The target is the 24 kD subunit of a bacterial NADH:ubiquinone oxidoreductase.

Target sequence: MIKENLFLCMGSACHQMGVYEVLPKLLALLGEYELEDKIELKGSFCLETCSYGIVMKFQDLHFINISPQNVEAKFIAEILPAIQKSLSEVGRVRS

Starting antibody Fv, numbered sequentially along each chain: VH: QVQLQETGGGLVQPGASMKLSCKASGFKKPIAIVYWVRQRPGQGLEWVAWIRSRDDETDYNDKVKGRATITRDTSSNTAYLQMSSLTSEDTAVYYCARFLPSLDYWGQGTTVTVSS VL: DIVLTQTPLTLPVSPGQRATISCRASQSLTISGNNFLQWYQQKPGQPPKLLVYWADLLQSGVPARFSGSGSGTDFTLTIHPVEPEDFATYFCQQSYTTRLTFGGGTKLEIK

Folding the sequences together gives this model.
């Protein structure tokens, strides 16, 4: 299966904001929602300005103000729906 | 292949306790969140309790809080619902279901009848 | 608790026609443009079967004649064309919170 990429900012500013606390929580969430075979979590630099917190990207969508305290809530409310909509659209296009 | 199976239903007297089991089989991973959902005769659906596998966090419907306990056993891939102080309001078909990210797999249900 | 009100309670239709079932929530089910509302089908003696999740995403294996729409507090399940196997009871359900609630159901009956 072709995996889609989910990017997590790994720049020095994001390290100061706690990205290494976010990373294990995000990996656990991807596993919990059975997305590890469909989503590749990748580090990236310079996704956007980190003045708005830790930034993540999926396709053309940016998710800002990510923190260790809110990553689960933001995953469920914003990131997971974006992923699932993309997976559903791919199935529709190919069928 | 993928299957949820409830057992433990039957006829019970008011004030008694029950323990229902939900055995999962054929899933690639332990089920992340299991819900118990019940349906009283001729009525709609009502969540009862849920348990999350990664940390055993639980929550309960207010109607059963204080007399219900949901647990799980990783080795047997089974979730349990215990309820005490049963009344006729607890007569229902009890389903277990996987939540990921909605209730996509359901068992066939087990019927609990609380006689007066 | 979030209350879901379904209309109609009973919907008589003939095979080949369009059925439209409504679900209204007591508060918005939208977070960041995403609608946390599901639809289920239930036939007598069977568990519910998931049809649509997050208002408009069709569950795998569900026929394309089923579709969902809506946002905020107002949601619709549409079946077009209705097939003989679609006569059943339909429930909406919200997952805006983990304390899930269900609508009272709409019975789709042969006219």
């Amino acid at each position: 299966m072709i995996k889609e990429n989910l990017f997590l900012c790994m720049g020095s500013a994001c390290h100061q904001m706690g990205v290494y606390e976010v990373l294990p929580k995000l990996l656990a969430l991807l596993g919990e929602y059975e997305l590890e075979d469909k989503i590749e979590l990748k580090g990236s630099f310079c996704l956007e300005t980190c003045s708005y917190g830790i930034v993540m990207k999926f396709q053309d969508l940016h998710f800002i103000n990510i923190s260790p305290q809110n990553v689960e809530a933001k995953f469920i409310a914003e990131i997971l729906p974006a992923i699932q909509k993309s997976l559903s659209e791919v199935g529709r296009v190919r069928s | 292949q993928v299957q949820l199976q409830e057992t433990g239903g039957g006829l019970v007297q008011p004030g008694a306790s029950m323990k229902l089991s939900c055995k999962a089989s054929g899933f690639k991973k332990p089920i992340a969140i299991v819900y118990w959902v019940r349906q009283r005769p001729g009525q709609g659906l009502e969540w009862v309790a849920w348990i999350r596998s990664r940390d055993d966090e639980t929550d309960y419907n207010d109607k059963v809080k204080g007399r219900a306990t949901i647990t799980r056993d990783t080795s047997s891939n089974t979730a349990y619902l215990q309820m005490s102080s049963l009344t006729s309001e607890d007569t229902a078909v009890y389903y277990c279901a996987r939540f990921l990210p909605s209730l996509d797999y359901w068992g066939q249900g087990t019927t609990v009848t609380v006689s007066s | 608790d979030i209350v879901l009100t379904q209309t109609p309670l009973t919907l008589p239709v003939s095979p080949g026609q369009r059925a439209t079932i409504s679900c209204r929530a007591s508060q918005s089910l939208t977070i960041s443009g995403n609608n946390f509302l599901q639809w289920y089908q239930q036939k007598p003696g069977q568990p519910p079967k998931l049809l649509v999740y997050w208002a408009d995403l069709l569950q795998s294996g569900v026929p394309a004649r089923f579709s969902g729409s809506g946002s905020g507090t107002d949601f619709t399940l549409t079946i077009h064309p209705v097939e003989p196997e679609d006569f059943a009871t339909y429930f909406c359900q919200q997952s805006y919170t983990t304390r899930l609630t269900f609508g009272g159901g709409t019975k789709l009956e042969i006219k």

All structures and outcomes here are in silico predictions, with nothing measured at the bench.

The first variant changed heavy isoleucine 33 to arginine and heavy proline 101 to tyrosine, and it ranked higher than the start. In CDR-H3, Pro101 had rested against target Tyr33. Tyr101 kept that contact, hydrogen-bonded to the same residue's backbone and reached target Leu80 and Gln84. Light Tyr53 also gained a hydrogen bond to target Gln84, while heavy Arg54 stopped packing against target Glu32. Heavy position 33, in CDR-H1, made no lasting contact before or after, so the tyrosine's reach is the likelier explanation, though it was not isolated. Both mutations were carried forward as the baseline.

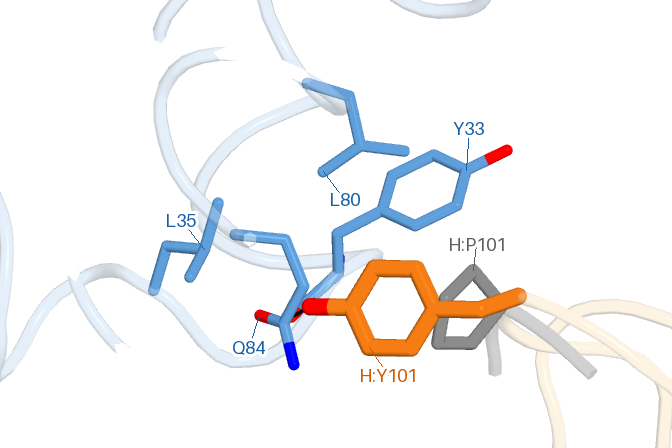
Heavy proline 101 to tyrosine, with the old side chain gray, the new one orange, and target Tyr33, Leu35, Leu80 and Gln84 blue. In every panel, a dashed line is a polar contact in that particular model; the description keeps to bonds found in a majority of the models.

Mutating light glutamine 59 to glutamate left the ranking about the same. Neither side chain engaged the target steadily from this CDR-L2 position, so the added charge apparently had little to act on. The baseline kept glutamine.

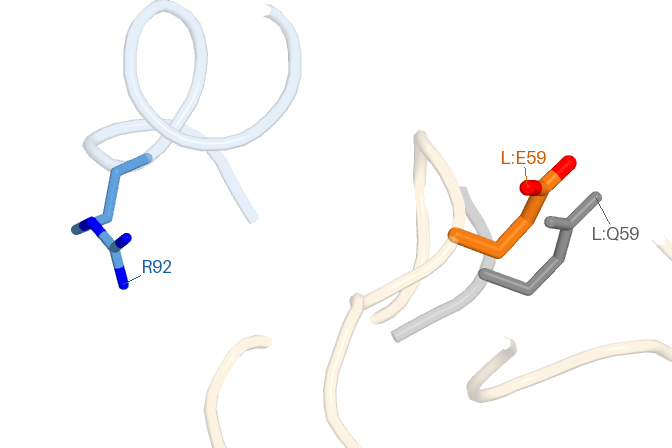
Light glutamine 59 to glutamate, shown with target Arg92.

With heavy arginine 54 to tyrosine and light tryptophan 54 to glutamate, the modelled interaction became far weaker, and no reliable binding pose emerged. Heavy Arg54, in CDR-H2, had formed salt bridges with target Glu32 and Glu72, which neutral tyrosine cannot do. Light Trp54, in CDR-L2, had covered target Leu80, Pro81 and Gln84, a largely nonpolar surface ill suited to a carboxylate. Either loss could have been responsible.

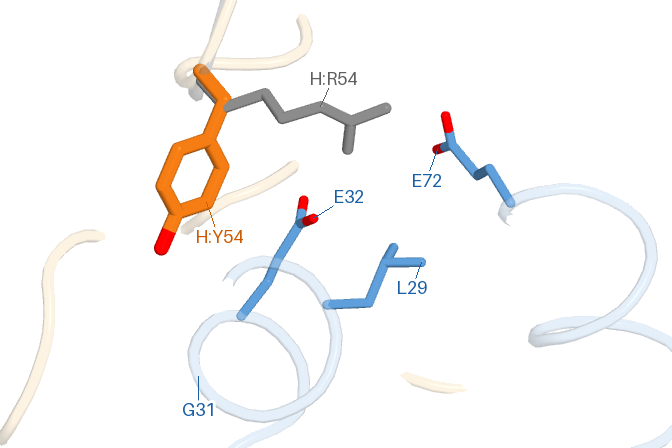
Heavy arginine 54 to tyrosine, overlaid on the earlier pose near target Leu29, Gly31, Glu32 and Glu72.

Heavy tyrosine 101 to isoleucine, paired with light serine 32 to lysine, ranked level with the baseline. Ile101 lost the contacts with target Tyr33 and only grazed target Leu80 and Gln84. In CDR-L1, Lys32 lay against target Glu78 as serine had. A favorable charge there may have offset the loss, but no salt bridge appeared, and the tyrosine may simply have been dispensable in this setting. Neither mutation was kept.

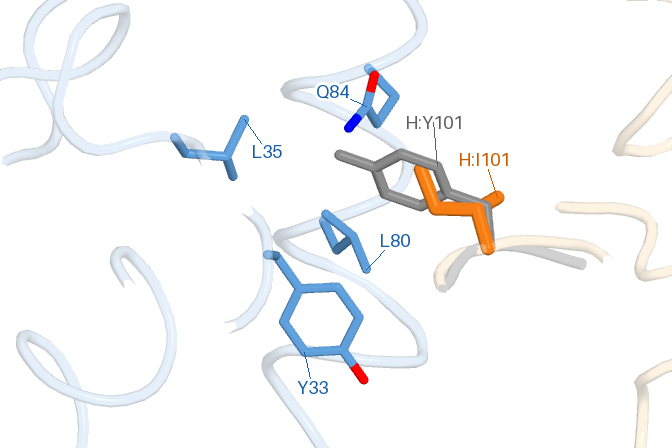
Heavy tyrosine 101 to isoleucine beside target Tyr33, Leu35, Leu80 and Gln84.

Light tyrosine 53 to valine made the modelled interaction much stronger. This framework tyrosine had leaned on target Gln84 and hydrogen-bonded to it, whereas valine made no persistent contact. Heavy Tyr101 also let go of target Tyr33, and now hydrogen-bonded to target Gln84 while still packing against it and Leu80. The lost contacts do not explain the gain, but a smaller residue may have relieved crowding around Gln84. This variant became the baseline.

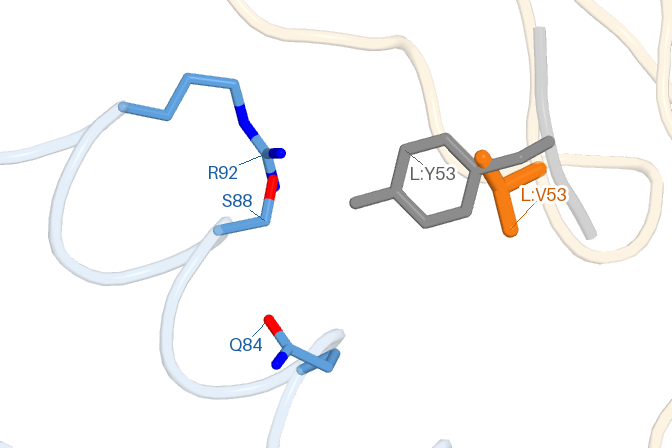
Light tyrosine 53 to valine, with target Gln84, Ser88 and Arg92.

The variant carrying light tryptophan 54 to arginine ranked far lower. Arginine still touched target Pro81 and offered a hydrogen bond to target Gln84, but it no longer packed against Gln84 or Leu80. A new salt bridge between heavy Arg52 and target Glu72 did not make up the difference. A flexible, charged chain probably substitutes poorly for a broad ring on this patch.

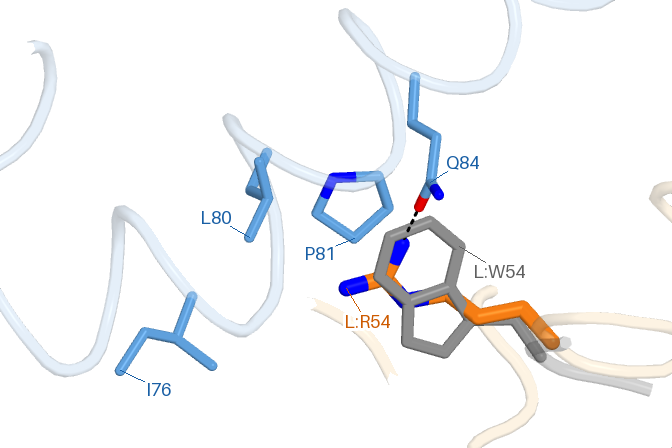
Light tryptophan 54 to arginine near target Ile76, Leu80, Pro81 and Gln84.

Combining heavy lysine 29 to arginine with light phenylalanine 36 to arginine weakened the modelled interaction sharply. In CDR-H1, Arg29 preserved lysine's hydrogen bond to the target Gly31 backbone and its salt bridge with target Glu36. In CDR-L1, Arg36 traded packing on target Ala77 for a hydrogen bond to the target Ile76 backbone. Nearby, light Ser32 lost its packing on target Glu78, and light Asn34 lost its bond to the target Ala77 backbone. Heavy Arg52 paired with target Glu72 and heavy Tyr101 regained target Tyr33, but the disturbance in CDR-L1 seems to have mattered more.

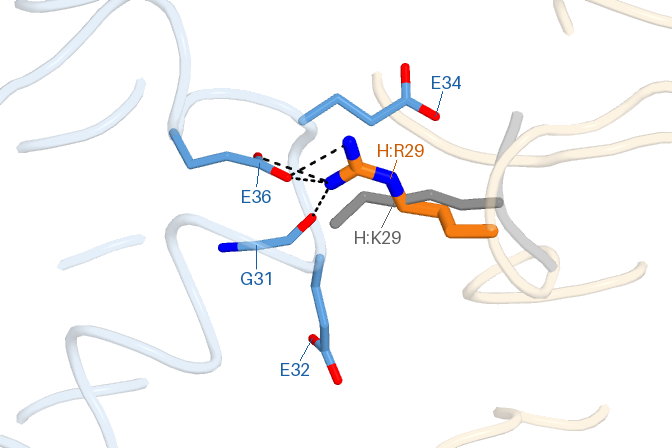
Heavy lysine 29 to arginine, with target Gly31, Glu32, Glu34 and Glu36.

Changing heavy leucine 100 to arginine lowered the ranking. This CDR-H3 leucine had nestled against target Tyr33 and Glu34. Arginine kept the Tyr33 packing, bonded to its backbone and formed a salt bridge with Glu34, so the contacts alone do not account for the decline. Heavy Arg98 already paired with that glutamate, and another positive charge may have been worth less than leucine's nonpolar fit.

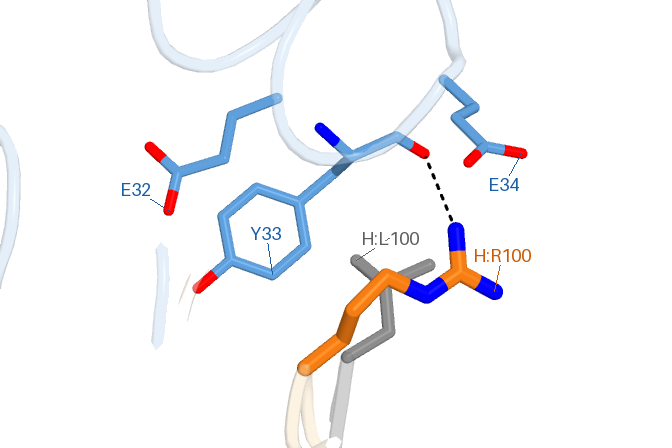
Heavy leucine 100 to arginine beside target Glu32, Tyr33 and Glu34.

Heavy arginine 52 to asparagine together with heavy tyrosine 101 to phenylalanine ranked far lower, and the complex could not be placed with confidence. In the baseline, Arg52 of CDR-H2 only brushed target Glu72, though its charge may still have helped near that acidic surface. Phenylalanine lacks the hydroxyl that Tyr101 could offer target Gln84. The two effects could not be separated.

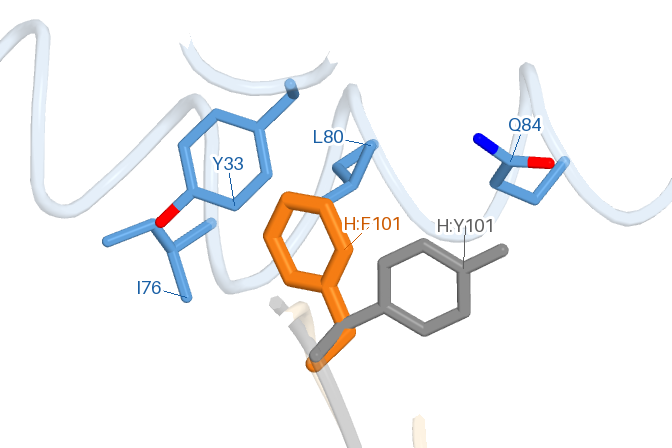
Heavy tyrosine 101 to phenylalanine, superposed on the earlier pose with target Tyr33, Ile76, Leu80 and Gln84.

A much weaker modelled interaction followed heavy arginine 98 to lysine and heavy tyrosine 101 to glutamate. Lys98, in CDR-H3, retained the salt bridge with target Glu34. Glu101 gave up the packing on target Leu80 and the bond to Gln84, making only glancing contact with target Gln84 and Arg92. Heavy Lys29 also lost its bond to the target Gly31 backbone, while heavy Arg52 paired with target Glu72. An acid beside a leucine is the more obvious mismatch, although the lysine may have contributed.

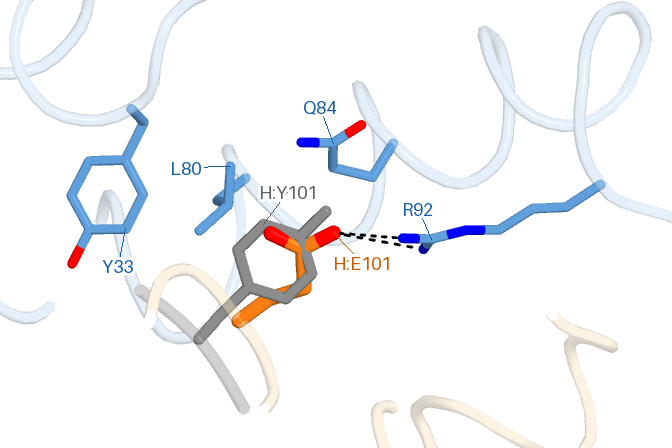
Heavy tyrosine 101 to glutamate, with target Tyr33, Leu80, Gln84 and Arg92.

The next variant took heavy lysine 29 to asparagine and light isoleucine 31 to tryptophan, and ranked lower. Short, neutral Asn29 lost the links to target Gly31 and Glu36 and settled against target Glu34. Heavy Lys28 picked up a salt bridge with target Asp37, perhaps softening the loss. In CDR-L1, Trp31 touched target Ala77 just as isoleucine had, finding no new partner for its bulk.

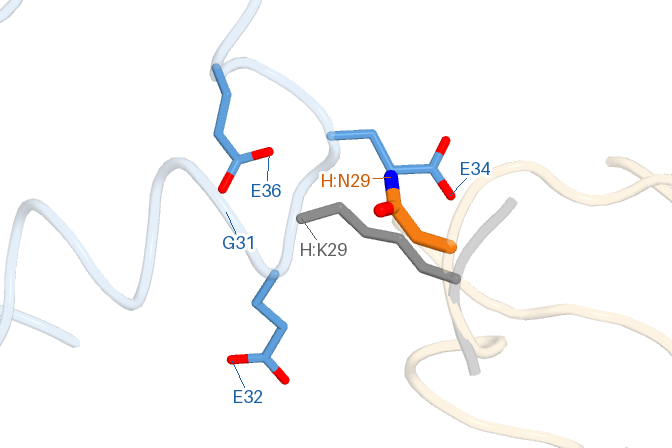
Heavy lysine 29 to asparagine near target Gly31, Glu32, Glu34 and Glu36.

Heavy arginine 54 to lysine with light aspartate 56 to proline fell far down the ranking and yielded no dependable pose. Lysine keeps the charge, but may span target Glu32 and Glu72 less well than arginine's forked head. Light Asp56 had scarcely reached target Lys85, yet proline restricts the backbone and could have distorted CDR-L2 close to light Trp54. Either explanation remained possible.

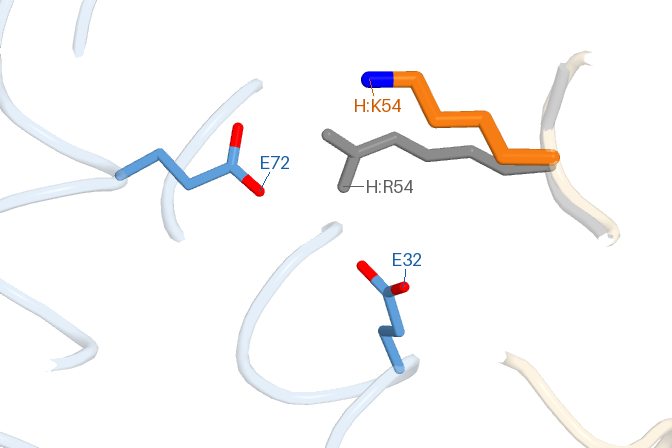
Heavy arginine 54 to lysine, placed on the earlier pose with target Glu32 and Glu72.

When heavy leucine 100 was mutated to valine, the modelled interaction got weaker. The shorter side chain still met target Tyr33 but no longer reached Glu34. Taken with the arginine variant, this suggested that the site favors both leucine's length and its nonpolar character.

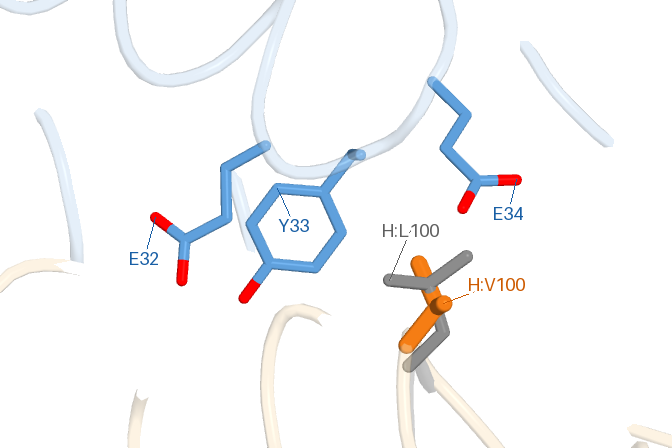
Heavy leucine 100 to valine beside target Glu32, Tyr33 and Glu34.

Light isoleucine 31 to threonine plus light phenylalanine 36 to leucine ranked far below the baseline. Thr31 stayed against target Ala77, whereas Leu36 lost steady contact with the target. Both variants that replaced light Phe36 thus lost its packing on Ala77 and fared much worse. That points toward the aromatic ring, though each carried a second mutation.

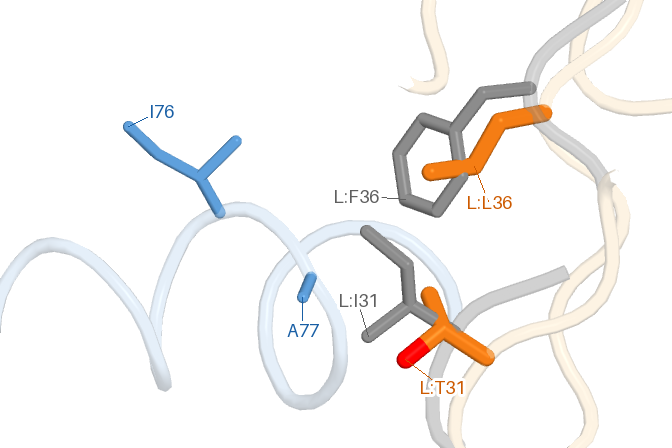
Light phenylalanine 36 to leucine and isoleucine 31 to threonine, with target Ile76 and Ala77.

On its own, heavy lysine 29 to valine greatly weakened the modelled interaction, leaving the pose uncertain. Valine has neither a charge for target Glu36 nor a side-chain donor for the target Gly31 backbone. A long, basic residue therefore appeared valuable here.

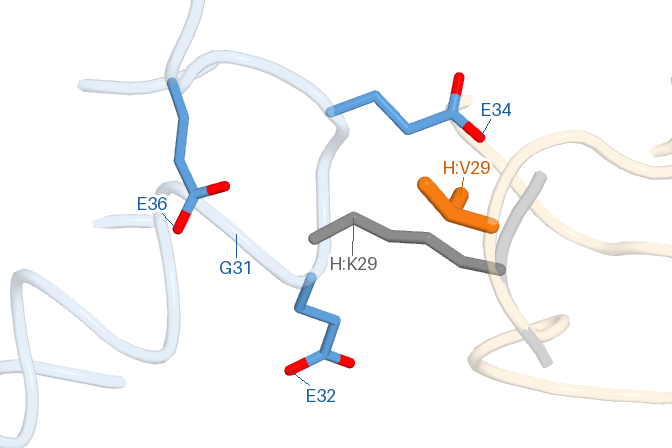
Heavy lysine 29 to valine near target Gly31, Glu32, Glu34 and Glu36.

Mutating light tryptophan 54 to isoleucine also produced a steep drop in rank. Isoleucine contacted target Pro81 and Lys85 but left Leu80 and Gln84, while light Phe36 gained contact with target Pro81. Since both arginine and isoleucine lost the Leu80 contact, the ring's breadth probably mattered, and hydrophobicity alone was not enough.

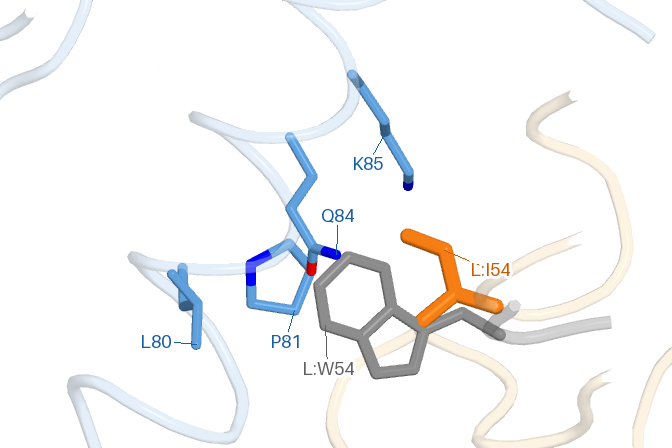
Light tryptophan 54 to isoleucine, with target Leu80, Pro81, Gln84 and Lys85.

With heavy leucine 100 to tyrosine and light asparagine 34 to glutamine, the variant ranked far lower and had no trustworthy pose. Tyrosine may have been too bulky for leucine's place against target Tyr33 and Glu34. In CDR-L1, Asn34 had rested on target Pro81 and hydrogen-bonded to target Lys85 and the Ala77 backbone, a geometry that an extra methylene could upset. Neither effect was isolated.

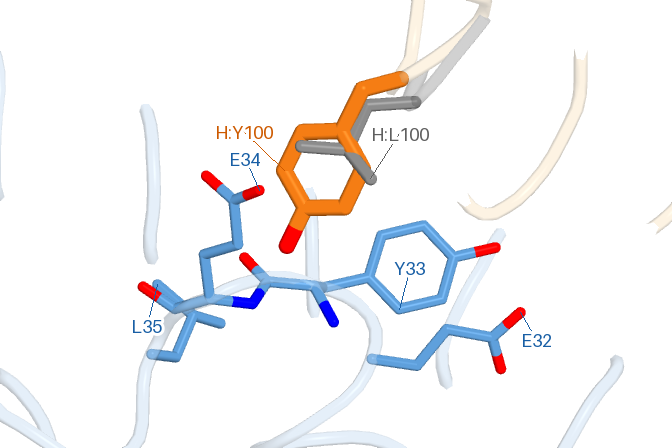
Heavy leucine 100 to tyrosine, overlaid on the earlier pose near target Glu32, Tyr33, Glu34 and Leu35.

The best design overall carried heavy isoleucine 33 to arginine, heavy proline 101 to tyrosine and light tyrosine 53 to valine. It ranked far higher than the start, with a confidently predicted interface.

Final sequence: VH: QVQLQETGGGLVQPGASMKLSCKASGFKKPIARVYWVRQRPGQGLEWVAWIRSRDDETDYNDKVKGRATITRDTSSNTAYLQMSSLTSEDTAVYYCARFLYSLDYWGQGTTVTVSS VL: DIVLTQTPLTLPVSPGQRATISCRASQSLTISGNNFLQWYQQKPGQPPKLLVVWADLLQSGVPARFSGSGSGTDFTLTIHPVEPEDFATYFCQQSYTTRLTFGGGTKLEIK

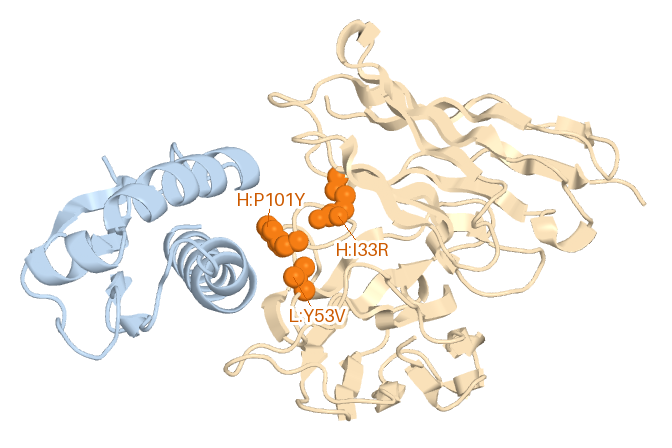
The final complex, with the target pale blue, the binder pale orange and the side chains that differ from the start as orange spheres.

Against this target, the predictions favor basic heavy-chain residues facing the acidic patch: Lys29 for target Glu36 and the Gly31 backbone, Arg54 for target Glu32 and Glu72, and Arg98 for target Glu34. Beside them, heavy position 100 is best served by leucine, which fits against target Tyr33 and Glu34.

Along the target helix from Ala77 to Lys85, they favor aromatic cover from light Trp54 on Leu80, Pro81 and Gln84, light Phe36 on Ala77, and heavy Tyr101 on Leu80 and Gln84, with light Asn34 supplying hydrogen bonds. Light position 53 does better with a small valine than with tyrosine. Single mutations directly support the choices at heavy 29 and 100 and light 53 and 54, while the others rest on contacts and paired mutations.

The predictions argue against removing the charge at heavy 29, shrinking or charging heavy Leu100, and replacing light Trp54 with a charged or smaller residue. An added hydrogen bond or salt bridge did not make up for lost nonpolar packing at the last two positions.